Designing a nanobody against a bacterial MIP18 family-like protein

The target is a bacterial protein containing a MIP18 family-like domain. Its binding site spans helices and neighbouring loops, and mixes hydrophobic side chains with polar and charged ones.

Target sequence: MSLEEAILERLKTVIDPETNADVVRMRLVDNLSVDACGKVRYTFRPSSFVCPIAVMLALNIKRAVAEVPGVTGQEIAVEDYLMAKELEKLINEEI

Starting nanobody sequence: DVQLVESGGGLVQAGGSLRLSCAASGFTSDYDILYWGRQAPGKGREWVSFILDKRGFIAYASSVKGRFTISRDNAKNTLYLQMNNLKPEDTALYYCAKLSSVPYGIYQSWGQGTQVTVSS

The predicted pose of the binder on its target:
């Protein structure tokens, strides 16, 4: 199983409470790639344009990806959100 | 279990102001999110405003933007909503809610609410 496949399997356990479906099925994570050093890049597109739940969901996605063995870092873009730039800054900071 | 207790509601004339408070007890991770919602009679719940930190990640529903101001006092675990230029359409039960990360999901809890009634 590739690191990318392992990341996608882990993300299937992250549930969007608005739909009660996982974030992979809902296509909330796009453009996933992993480099040779284990750095992961992806785009988060929340299902609601502005909603406090989207912020928590982004943080849960980041945590889930960080838990996959072999991941050394993440770089996350946010799209389709009123405050996309601000959310990007928040979630790319070290927790 | 976290308890959220709202206060500061009441009857006010249109154009007036109120300040709501939400005290959180039994708390909590620095990563929990607190927000204000409201429910008018016969209508669904809607979010009003949320804040992640005082550095400025704050959002407002379009219907309250420019009139309401959210703030948080982390030392007191208290969320505030300053409501200015109140309109009859702002009449609702106002509640605070908490979002917490749990394994594989998001847990949401909310308080019983405080009634705001704006007379014309």
């Amino acid at each position: 199983m590739s690191l990318e496949e392992a990341i996608l399997e882990r993300l299937k356990t992250v549930i969007d409470p608005e739909t009660n479906a996982d974030v992979v099925r809902m296509r909330l994570v796009d453009n996933l790639s992993v480099d040779a050093c284990g750095k992961v890049r992806y785009t988060f597109r929340p299902s609601s344009f502005v909603c406090p739940i989207a912020v928590m969901l982004a943080l849960n996605i980041k945590r889930a990806v960080a838990e996959v063995p072999g991941v050394t870092g993440q770089e996350i873009a946010v799209e389709d959100y009123l405050m996309a730039k601000e959310l990007e800054k928040l979630i790319n900071e070290e927790i | 279990d976290v308890q959220l207790v709202e206060s500061g509601g009441g009857l006010v004339q249109a154009g007036g102001s109120l300040r709501l408070s939400c005290a959180a007890s039994g708390f909590t991770s620095d990563y929990d999110i607190l927000y204000w919602g409201r429910q008018a009679p016969g209508k669904g719940r809607e979010w009003v405003s949320f804040i992640l930190d005082k550095r400025g990640f704050i959002a407002y529903a379009s219907s309250v933007k420019g009139r309401f101001t959210i703030s948080r006092d982390n030392a007191k675990n208290t969320l505030y909503l300053q409501m200015n230029n109140l309109k009859p359409e702002d009449t609702a039960l106002y509640y605070c809610a908490k979002l917490s990360s749990v394994p594989y999901g998001i847990y949401q809890s909310w308080g019983q609410g405080t009634q705001v009634t704006v007379s014309s």

Numbering runs sequentially along each chain, without an antibody numbering scheme. All structures and binding outcomes here come from computation rather than measurement.

At the outset, the binder's I33 and Y35 (CDR1), W47 (framework), F50 (CDR2), and L99 and I106 (CDR3) gather around the target's hydrophobic stretch from V50 to L57. CDR2 also reaches the target helix bearing E86, L90 and E93. Each mutant is made from, and compared with, the best design so far, called the working design. Edits are always in the binder.

Problem 1. Is R55H likely to hurt the interaction with the target?

Solution. No, the predicted interaction stays about the same. In CDR2, R55 forms a salt bridge with the target's E93, whereas histidine rests against L90 and E94. The binder's F57 also loses contact with the target's V55. The new packing may offset these losses, or the salt bridge may be worth little. The working design keeps R55.

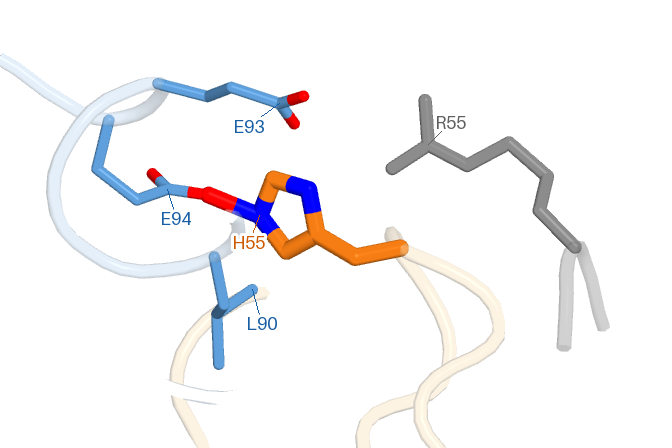
R55H near target L90, E93 and E94, with the old binder laid onto the new pose, the old side chain gray, the new one orange and target residues blue. Only one of the repeated predictions is pictured each time, with dashes for its possible hydrogen bonds; the text goes by what most predictions agree on, which may be fewer bonds.

Problem 2. True or false: with Y31R, the binder is predicted to bind less well than the working design.

Solution. False; it is expected to bind about as well. This CDR1 tyrosine touches the target's I95, while arginine sits near the like-charged R63. Elsewhere, the binder's F57 gains contact with the target's L90. Any repulsion seems mild or compensated, and Y31 stays.

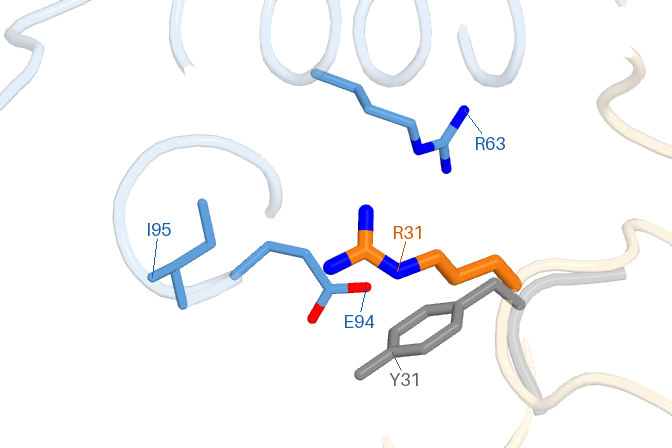
Y31R with target R63, E94 and I95.

Problem 3. How is binding affected by D30E?

Solution. Hardly at all, by prediction. Neither acid makes a lasting contact with the target from this CDR1 position, so a longer side chain of the same charge probably has little to act on. The edit is not kept.

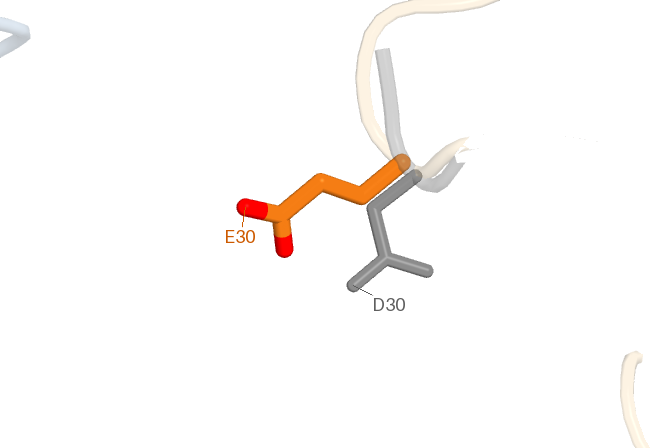
D30E, with no target residue near enough to draw.

Problem 4. Explain how G105K changes binding.

Solution. It greatly boosts predicted binding. In CDR3, glycine's backbone hydrogen bonds to the target's N60. Lysine instead lies against I15 and hydrogen bonds to N20, a loop surface that plausibly suits its hydrocarbon stem and polar tip. The binder's F57 also trades the target's V55 for L90, its A59 and Y104 gain contact with the target's M83 and V14 respectively, and its S101 loses a hydrogen bond to R63. This mutant becomes the working design.

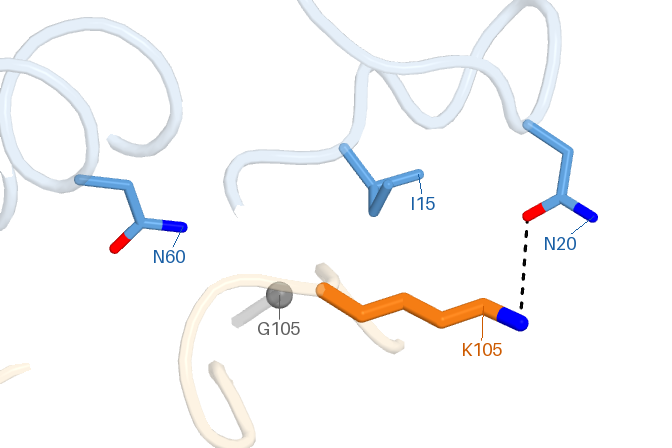
G105K with target I15, N20 and N60.

Problem 5. Does I106N compromise recognition of the target?

Solution. Yes, predicted recognition is severely compromised. I106 in CDR3 nestles among the target's P17, M56 and L57. The mutant cannot be placed reliably on the target, so its contacts are unknown. A likely cause is that a polar amide is costly to bury in such hydrophobic surroundings. I106 stays.

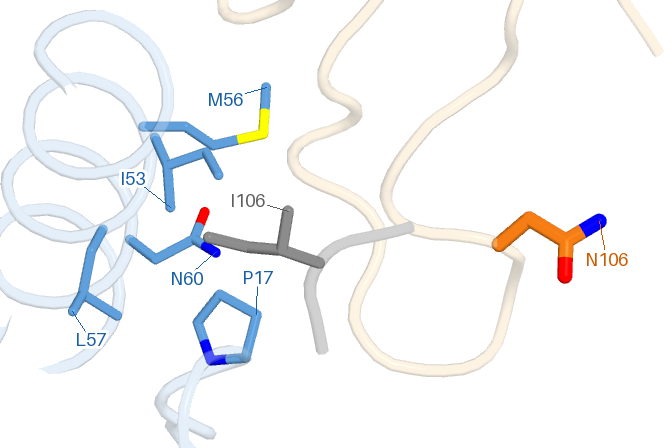
I106N laid onto the earlier design's pose, with target P17, I53, M56, L57 and N60.

Problem 6. Where does the Y104V mutant stand relative to the working design?

Solution. Far behind in predicted binding. Y104 in CDR3 touches the target's R10, V14, N60, R63, A64 and E67, hydrogen bonds to E67, and forms a backbone-to-backbone hydrogen bond with I15. Valine meets only T13, and the binder's L99 and K105 lose their contacts with the target's M56 and I15 respectively. A short, branched side chain apparently cannot span this surface. The edit is dropped.

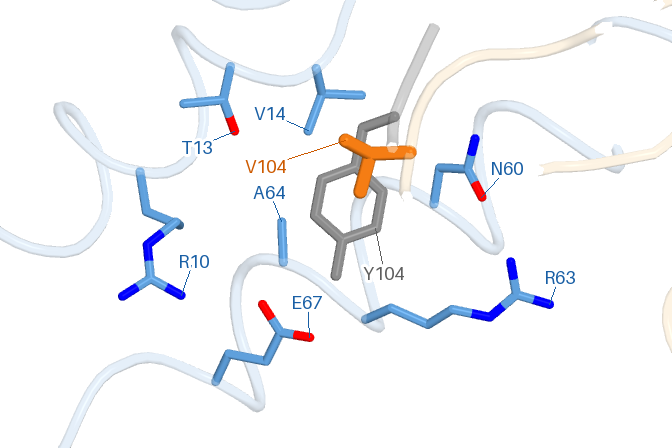
Y104V with target R10, T13, V14, N60, R63, A64 and E67.

Problem 7. Is I106V likely to hurt the interaction?

Solution. Yes, it is predicted to hurt it. Valine keeps this CDR3 position against the target's P17 and M56 but, being a carbon shorter, no longer reaches L57. The loss is smaller than with asparagine, suggesting that hydrophobic character matters most and that reach adds to it. The working design retains isoleucine.

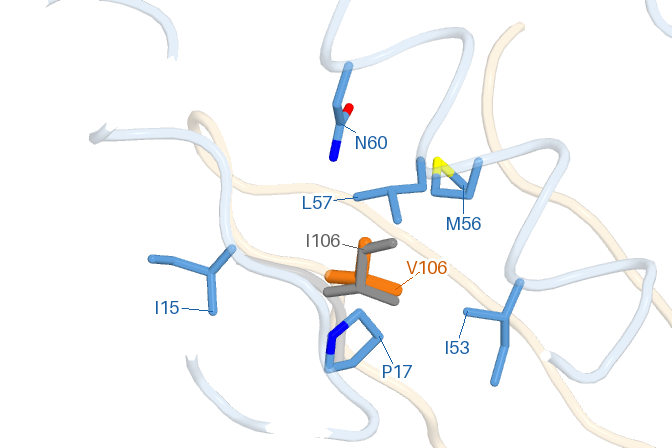
I106V with target I15, P17, I53, M56, L57 and N60.

Problem 8. True or false: with F57L, the binder is predicted to bind less well than the working design.

Solution. False; its computed binding is better. Phenylalanine in CDR2 leans on the target's E86 and L90. Leucine keeps only L90, while the binder's R55 gains contact with the target's E94. The smaller side chain may let the loop settle more comfortably along this helix, though the contacts alone do not explain the gain. F57L joins G105K in the working design.

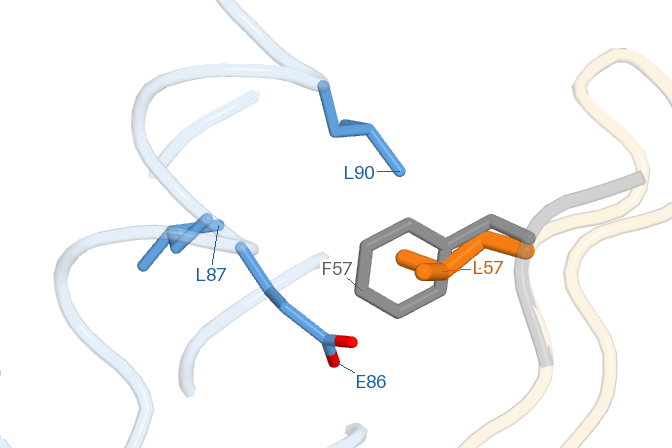
F57L with target E86, L87 and L90.

Problem 9. How is binding affected by I33L?

Solution. Very negatively, by prediction. I33 in CDR1 contacts the target's V55 and M56, and leucine holds only V55. These isomers are equally large and both hydrophobic, so the result points to shape: branching next to the backbone may be what fits isoleucine against M56. I33 stays.

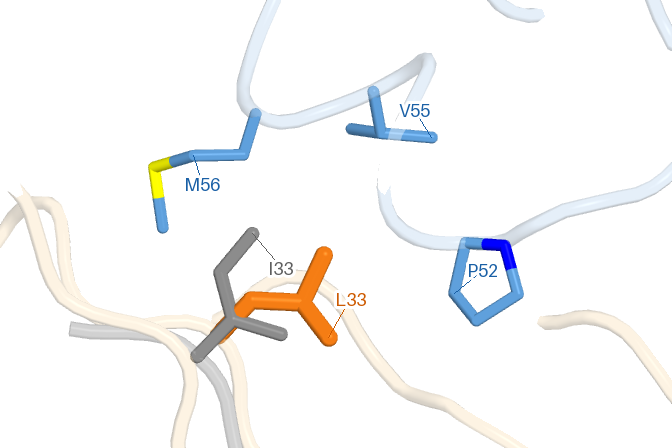
I33L with target P52, V55 and M56.

Problem 10. Explain briefly how Y35F changes binding.

Solution. It leaves predicted binding much as it is. Either ring at this CDR1 position sits against the target's P52, so the hydroxyl looks dispensable. The binder's W47 loses contact with the target's V50, and its R55 with L90 and E94, at no evident cost. The working design keeps Y35.

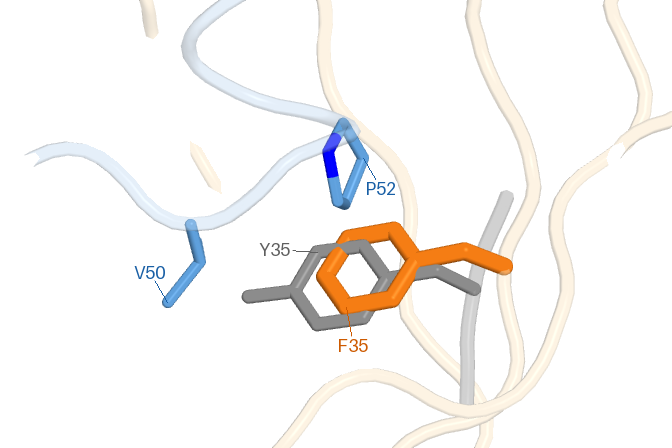
Y35F with target V50 and P52.

Problem 11. Does I33F compromise recognition of the target?

Solution. Yes, modelled recognition suffers. Phenylalanine retains isoleucine's contacts with the target's V55 and M56 and adds P52, but the binder's R55 and A59 part from the target's E94 and M83 respectively. The bulky ring may nudge the neighbouring interface out of place, while keeping M56 could explain why it costs less than leucine. The edit is not kept.

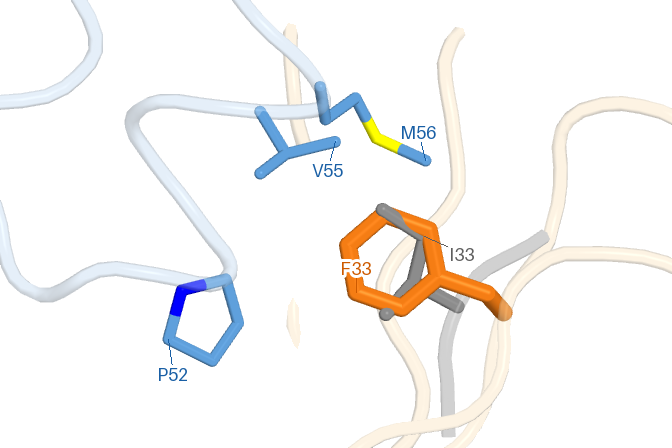
I33F with target P52, V55 and M56.

Problem 12. Where does the Y104N mutant stand relative to the working design?

Solution. Its expected binding falls far behind. Asparagine keeps the contact with the target's V14 and the backbone bond to I15, and adds a hydrogen bond to T13. However, it gives up tyrosine's hold on the helix at N60, R63, A64 and E67, and the binder's Y31 also loses R63. Holding the target's loop alone seems insufficient. Y104 stays.

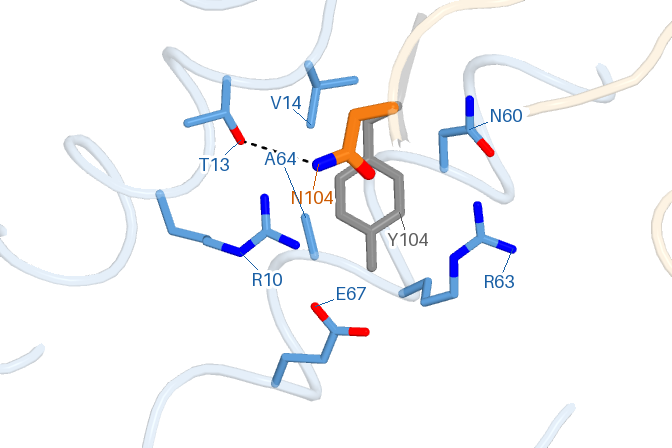
Y104N with target R10, T13, V14, N60, R63, A64 and E67.

Problem 13. Is D53P likely to hurt the interaction?

Solution. No, it is predicted to help. Aspartate at this CDR2 position has no stable target contact, and proline only grazes the target's E94. Nearby, the binder's W47, F50 and L52 gain contact with the target's M83, L90 and V55 respectively, while its A59, R55 and I33 lose those same partners. Proline may stiffen the loop in a useful shape, and removing a negative charge near E94 may also help. D53P is carried into the working design.

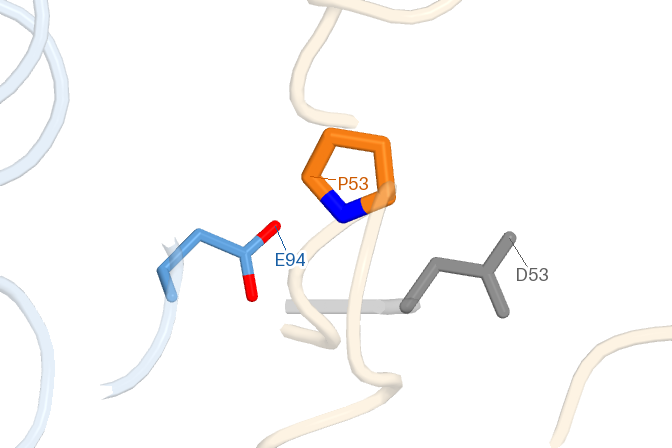
D53P with target E94.

Problem 14. True or false: with K105G, the binder is predicted to bind less well than the working design.

Solution. True, and by a large margin. Glycine recovers its backbone hydrogen bond to the target's N60 but forfeits lysine's contacts with I15 and N20. The binder's W47, F50 and L52 also lose contacts, although its I33 and Y104 gain some. The reversal suggests that lysine remains valuable after the changes in CDR2, and K105 stays.

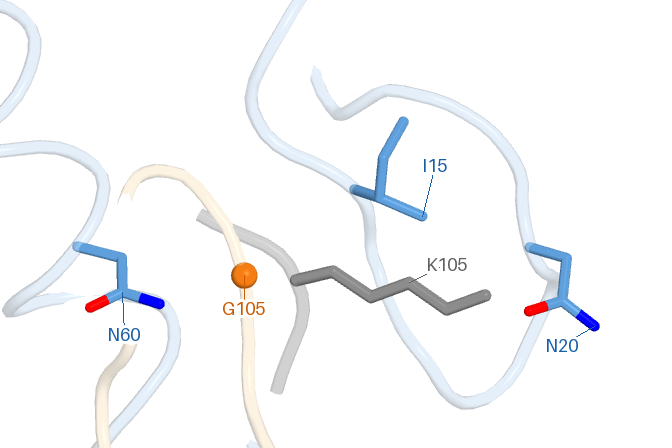
K105G with target I15, N20 and N60.

Problem 15. How is binding affected by K105L?

Solution. Negatively, according to the prediction. Leucine preserves the contact with the target's I15, but its side chain cannot hydrogen bond to N20. It costs less than glycine, which fits the idea that lysine's stem and tip both contribute. The edit is dropped.

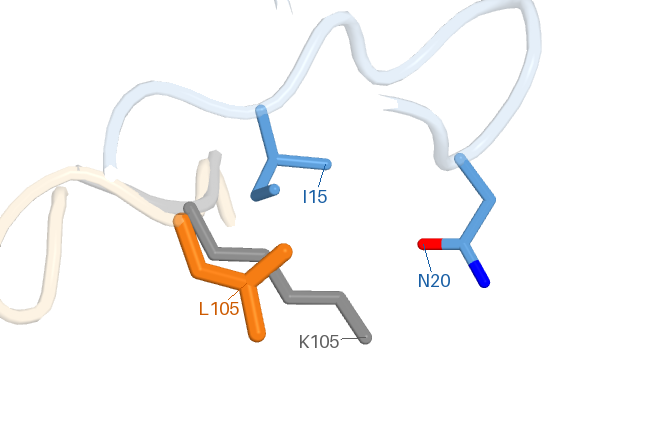
K105L with target I15 and N20.

Problem 16. Explain how Y104H changes binding.

Solution. It sharply erodes predicted binding. Histidine still touches the target's V14 and A64 and hydrogen bonds to E67, adding a bond to T13. Yet it loses N60, R63 and the backbone bond to I15. The binder's I33 regains the target's V55, but CDR2 sheds contacts with L90 and E94. A smaller ring appears inadequate even with a bond to E67. Y104 stays.

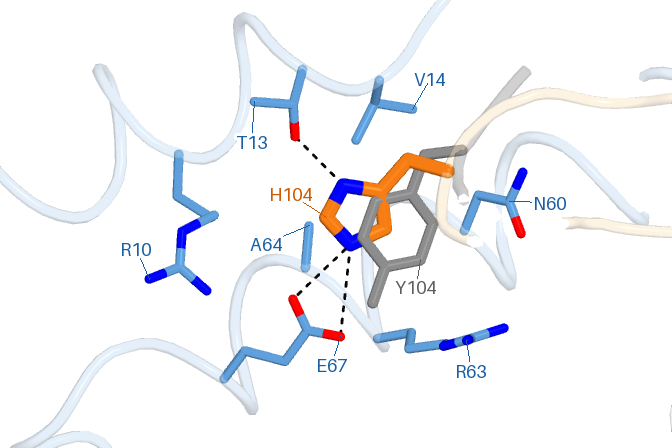
Y104H with target R10, T13, V14, N60, R63, A64 and E67.

The best design overall is D53P+F57L+G105K. It is predicted to bind far better than the starting nanobody, and its interface is modelled with confidence.

Final sequence: DVQLVESGGGLVQAGGSLRLSCAASGFTSDYDILYWGRQAPGKGREWVSFILPKRGLIAYASSVKGRFTISRDNAKNTLYLQMNNLKPEDTALYYCAKLSSVPYKIYQSWGQGTQVTVSS

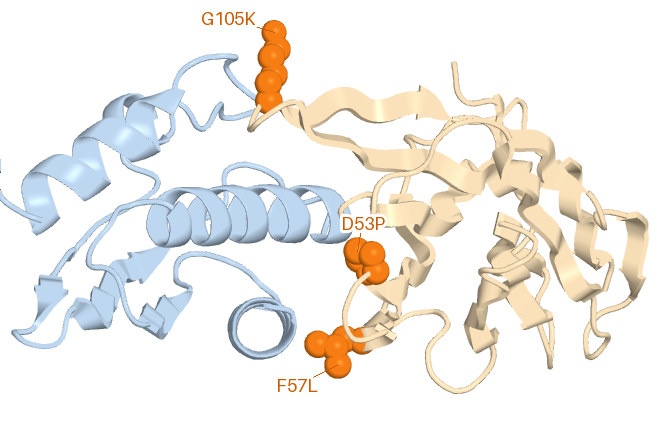
The final complex, with the target pale blue, the binder pale orange and the side chains of D53P+F57L+G105K as orange spheres.

In the binder's CDR3, the predictions favor tyrosine at 104, bridging the target's V14 and I15 loop and its N60 to E67 helix. Position 105 does best with a long side chain and polar tip, here lysine, reaching the target's I15 and N20. At 106 they favor isoleucine, hydrophobic and long enough to meet the target's P17, M56 and L57.

In CDR1, they favor isoleucine at 33 against the target's M56, and accept tyrosine or phenylalanine at 35 against P52. In CDR2, they prefer proline at 53 and leucine at 57, beside the target helix carrying L90 and E94. Binder positions 30, 31 and 55 tolerate the edits tried, without gain.

The changes to avoid, by these predictions, are smaller side chains at 104, glycine or a purely hydrophobic leucine at 105, shorter or polar residues at 106, and different branching or extra bulk at 33.